# Fitting a nanobody to an AraC/XylS-type domain

A glutamate on one of the target's helices sits at the centre of this site, where the starting nanobody's CDR2 and CDR3 loops meet. The target is an HTH araC/xylS-type domain-containing protein from Chitinophagaceae.

Target sequence: MKKYICTAADRKKIIKAKDILDAEFNKPFSLNRLARKTGMNPTKLCELFKETQLFTPYEFLIELRAEEAIELLLKTKLRIYEIARKCGYATTEPFSKMYKRHTGMAPSKWRKLQLSAPKGTYPLIMKPLLPARYRNI

Starting nanobody: QVQLQESGGGLVQAGGSLRLSCAASAAISNFFVVGWYRQAPGKERAAAAAASIRGRTYAADSVKGRFTISRDNAKNTVYLQMNSLKPEDTAVYYCAAFPGLFTGPEYWGQGTQVTVSS

Every structure here is predicted, and every outcome comes from computation, with nothing measured. Numbering runs sequentially along each chain, not by an antibody scheme. Each mutant is made from, and compared with, the parent sequence, meaning the best design so far.

## CDR3 and the end of CDR2

Problem: Binder Gly100 grazes target Phe55 and Glu63. What does G100Y do?

Solution: The mutation is predicted to be tolerated, and the parent sequence stays. Tyr100 lies against target Phe55 and hydrogen-bonds to the backbone of Leu54. However, the pose shifts and binder Asn30 loses its hydrogen bond to target Gln53, so gains and losses may cancel.

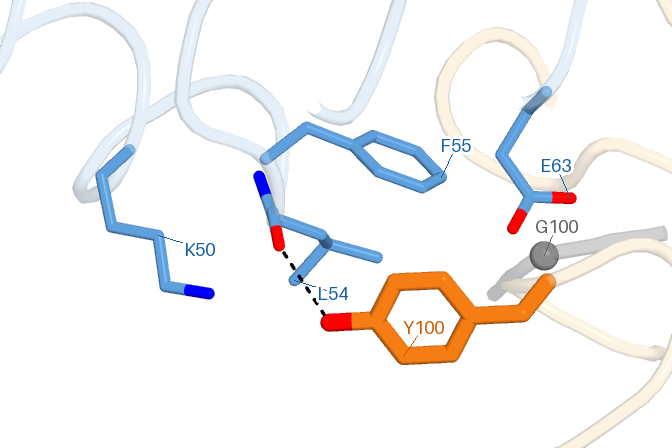
G100Y is shown near target Leu54, Phe55 and Glu63, with the old residue gray, the new one orange and the target's residues blue. Each close-up shows one of several predicted models, with close polar atoms joined by dashes; the text follows the consensus of the predictions, so the two can differ.

Problem: Binder Tyr58 rests on target Tyr122 and Ile125. How does Y58N fare?

Solution: It is predicted to be harmless, but is not adopted. Asparagine reaches the same residues, suggesting that this pose does not need the ring.

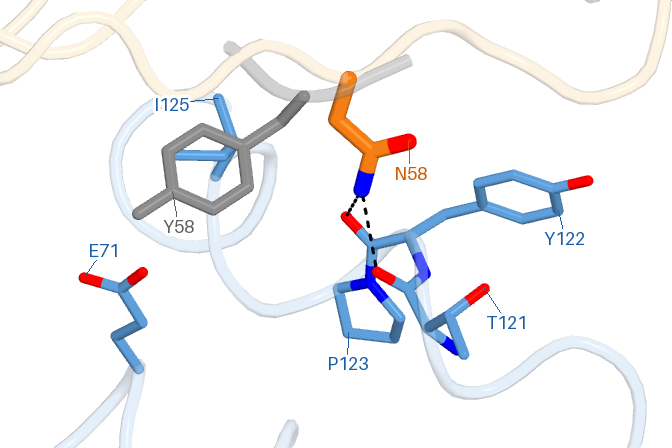
Y58N appears beside target Glu71, Tyr122 and Ile125.

Problem: Binder Leu101 touches target Ala66, Glu67 and Ile70, and its backbone hydrogen-bonds to target Glu63. What follows from L101P?

Solution: Proline is predicted to be damaging and is dropped. The mutant cannot be placed reliably on the target. Proline has no amide hydrogen and restricts the backbone, so it probably disrupts the bond to Glu63.

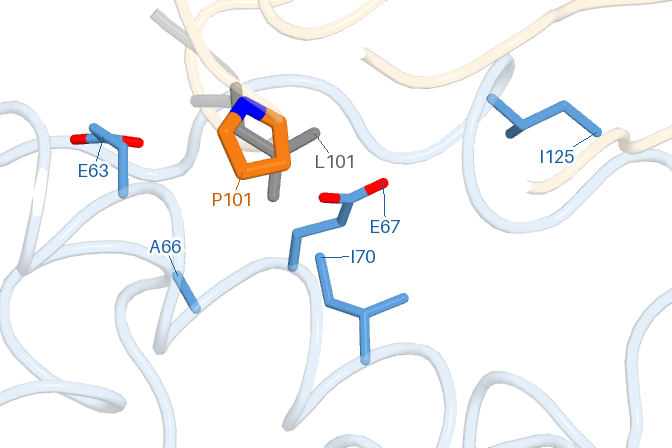
L101P is drawn with target Glu63, Ala66, Glu67 and Ile70.

Problem: Binder Ala59 only brushes target Gly120 and Tyr122. What is the effect of A59V?

Solution: The prediction is neutral, leaving the parent sequence unchanged. Valine just reaches target Met126, and binder Leu101 gains contact with target Ile125. Position 59 seems too peripheral for the added bulk to matter.

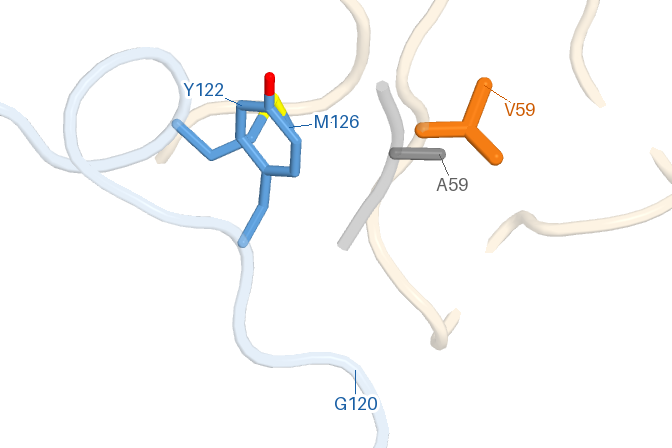
A59V sits near target Gly120, Tyr122 and Met126.

## The CDR1 edge

Problem: The backbone of binder Ser29 hydrogen-bonds to target Lys18, while binder Asn30 hydrogen-bonds to target Gln53 and the Thr52 backbone. What happens with S29I and N30Y together?

Solution: The pair is predicted to be highly advantageous, and this mutant becomes the parent sequence. The pose shifts, leaving Ile29 without a lasting contact and setting Tyr30 on target Ile15. Binder Phe31 gains target Ile14, Ile15 and Lys18, while binder Phe32 leaves target Phe60, Glu63 and Leu64. Covering a nonpolar patch with aromatic rings plausibly outweighs the lost hydrogen bonds, though neither mutation can be credited alone.

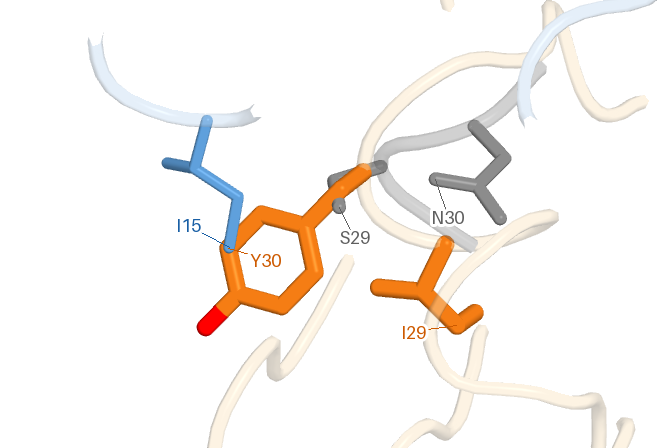
S29I and N30Y are shown with target Ile15, the old binder overlaid on the new pose.

## CDR2 and CDR3 along the acidic helix

Problem: Binder Ile53 contacts target Phe60. Binder Tyr58 now hydrogen-bonds to target Glu71 and touches Ile125. How do I53Q and Y58K fare together?

Solution: They are predicted to be very harmful and are discarded. No dependable pose emerges. A polar group beside Phe60 may be responsible, or Tyr58 may matter more since the pose shifted.

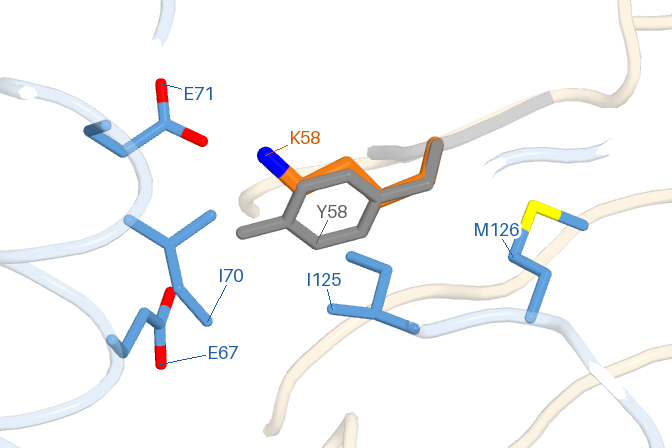
Y58K is overlaid on the parent's pose near target Ile70, Glu71 and Ile125.

Problem: Binder Arg56 forms salt bridges with target Glu67, Glu68 and Glu71. Binder Phe102 nestles against target Ile70, His102, Thr103 and Ile125. What comes of R56K with F102W?

Solution: This combination is predicted to be severely damaging, so the parent sequence stands. Lys56 touches Glu71 without the salt bridges, and Trp102 keeps the old ring's partners except Ile125. The larger ring may fit poorly, or lysine may suit its position less well, but the effects cannot be separated.

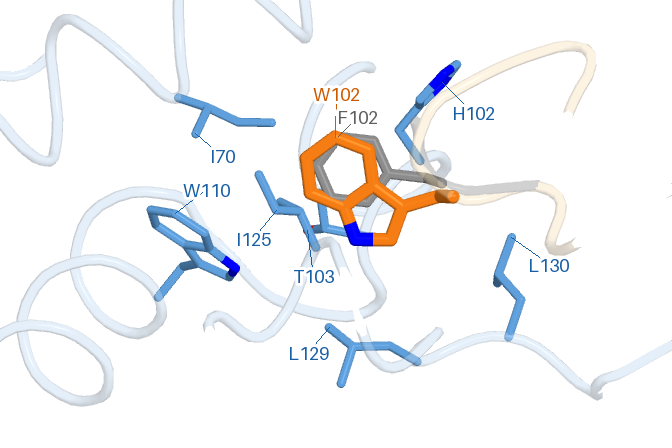
F102W is drawn among target Ile70, His102, Thr103 and Ile125.

Problem: Binder Arg54 pairs with target Asp22 and Glu68 and lies along Phe25, Leu64 and Glu67. Binder Arg56 bridges to target Glu67, Glu68 and Glu71. What do R54D and R56M do?

Solution: The mutations are predicted to be strongly harmful and are left behind. The pose is uncertain. Aspartate facing an acidic surface probably causes repulsion, although methionine's share is unknown.

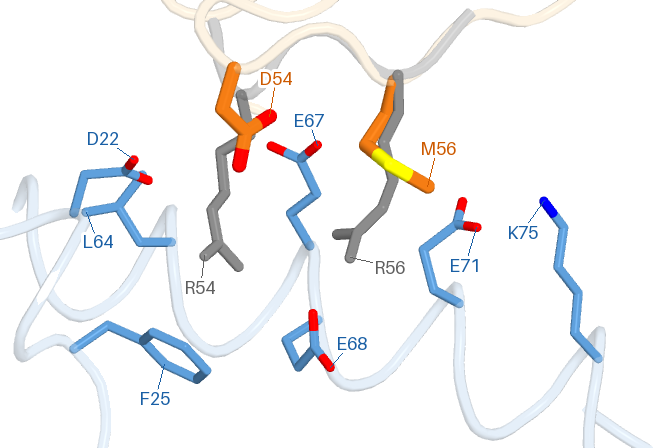
R54D and R56M are overlaid on the parent's pose beside target Asp22, Glu67, Glu68 and Glu71.

Problem: Binder Leu101 now touches target Glu67 and keeps its backbone bond to Glu63. How does L101V compare?

Solution: Valine is predicted to be harmful and is not kept. The backbone bond survives, and Val101 adds target Ile125. Binder Ile53 and Phe102 gain target Leu64 and Leu124, respectively, while binder Phe31 loses target Thr52. These contacts do not readily explain the decline.

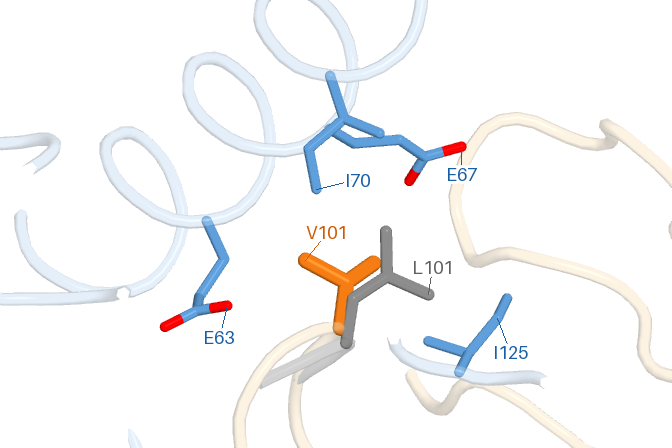
L101V appears with target Glu63, Glu67 and Ile125.

Problem: Binder Ile53 leans on target Phe60, and binder Arg56 on target Glu67, Glu68 and Glu71. What results from I53L plus R56P?

Solution: Together they are predicted to be very damaging, and neither is retained. The complex has no trustworthy arrangement. Proline may distort CDR2, though leucine's different shape could also contribute.

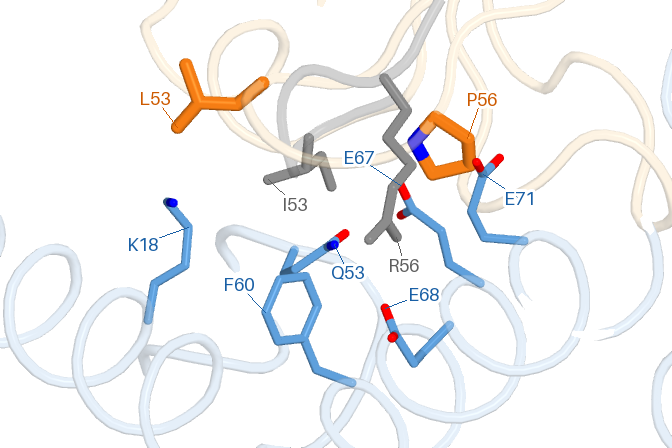
I53L and R56P are overlaid on the parent's pose near target Phe60, Glu67, Glu68 and Glu71.

Problem: Binder Thr103 makes only glancing contact with target Phe55 and Glu63. What does T103D change?

Solution: It is predicted to be highly damaging and is rejected. No reliable pose is found. A carboxylate near Glu63 would likely be repelled, which could make even a lightly contacting position sensitive.

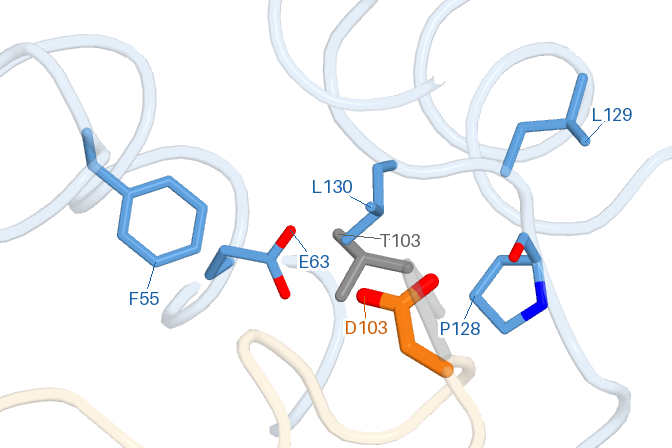
T103D is shown with target Phe55, Glu63 and Leu129.

Problem: Binder Arg56 still has its salt bridges to target Glu67, Glu68 and Glu71. What about R56H alone?

Solution: Histidine is predicted to be helpful and enters the parent sequence. It rests on Glu71 without the salt bridges. Binder Ile53 gains contact with target Leu64 and a backbone hydrogen bond to Glu67. Binder Tyr30 reaches target Asp19, while binder Ala47 loses target Met126. The compact ring may let CDR2 seat better, and lost salt bridges alone now seem a poor explanation for the earlier mutants at position 56.

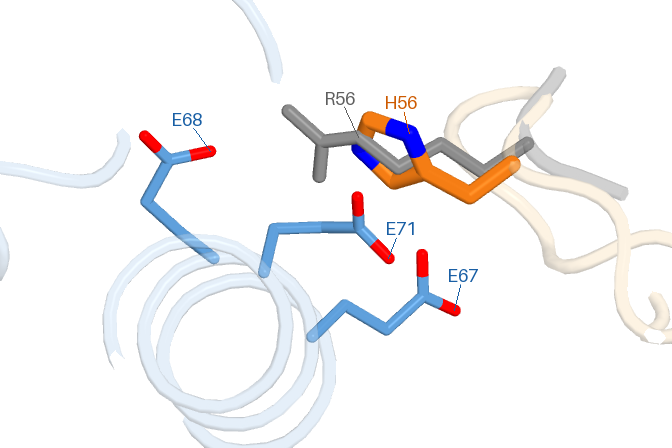
R56H faces target Glu67, Glu68 and Glu71.

Problem: Binder Ile53 now sits on target Phe60 and Leu64, its backbone bonded to Glu67. How does I53N fare?

Solution: The mutation is predicted to be damaging, so isoleucine stays. Asn53 only skims target Lys18 and Phe60. Target Glu67 gains a hydrogen bond with binder His56 but loses one with the backbone of binder Arg54. A small polar amide probably covers this hydrophobic patch poorly.

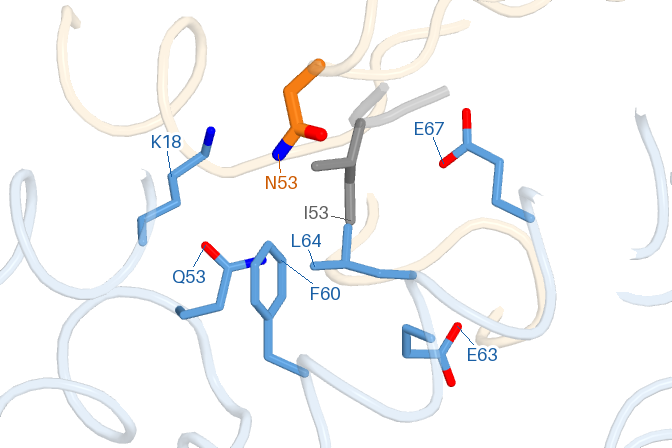
I53N is drawn with target Lys18, Phe60, Leu64 and Glu67.

## The base of CDR3

Problem: Binder Phe98 touches target Leu129. What is the effect of F98L?

Solution: Leucine is predicted to be advantageous and is carried forward. It has no persistent target contact, and binder Tyr30 no longer lies against target Asp19. The contacts do not account for the gain, which might arise within the nanobody itself.

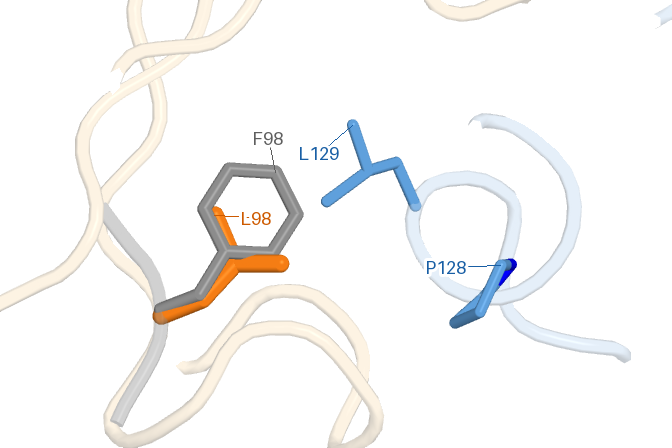
F98L appears near target Pro128 and Leu129.

Problem: Binder Leu98 has no consistent partner on the target. What does L98E do?

Solution: Glutamate is predicted to be harmful, and leucine remains. Glu98 also lacks a partner, while binder Ser52 loses its packing against target Glu67. A charge here may unsettle the base of the loop.

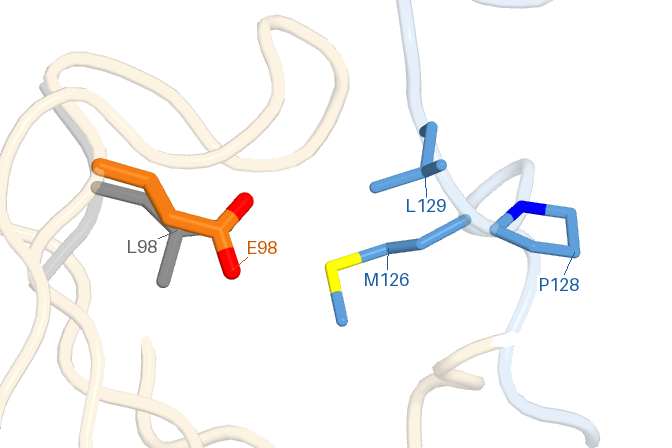
L98E is shown near target Met126, Pro128 and Leu129.

## The whole interface

The best design carries S29I, N30Y, R56H and F98L, which together are predicted to be highly advantageous relative to the start.

Final nanobody: QVQLQESGGGLVQAGGSLRLSCAASAAIIYFFVVGWYRQAPGKERAAAAAASIRGHTYAADSVKGRFTISRDNAKNTVYLQMNSLKPEDTAVYYCAALPGLFTGPEYWGQGTQVTVSS

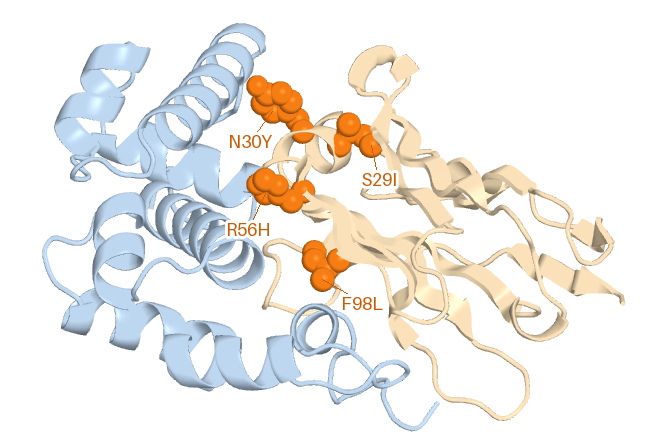
The final complex shows the target in pale blue and the binder in pale orange, with side chains that differ from the start as orange spheres.

In CDR1, the predictions favor aromatic side chains: binder Tyr30, introduced alongside Ile29, and Phe31 cover the target around Ile15 and Lys18. In CDR2, they favor hydrophobic Ile53 against target Phe60 and Leu64, positive Arg54 between target Asp22 and Glu68, and compact His56 on target Glu71. Binder Ser52 and the neighboring backbone hydrogen-bond to the central target residue, Glu67.

In CDR3, the favored arrangement keeps Leu101 with its backbone bond to target Glu63, Phe102 against target Ile70, His102 and Thr103, and a nonpolar leucine at position 98.

The predictions argue against acidic residues at binder positions 98 and 103, proline or valine at 101, and a polar amide at 53. Binder Asp54, Lys58, Trp102 and lysine, methionine or proline at 56 are also suspect, though each appears only in a double mutant.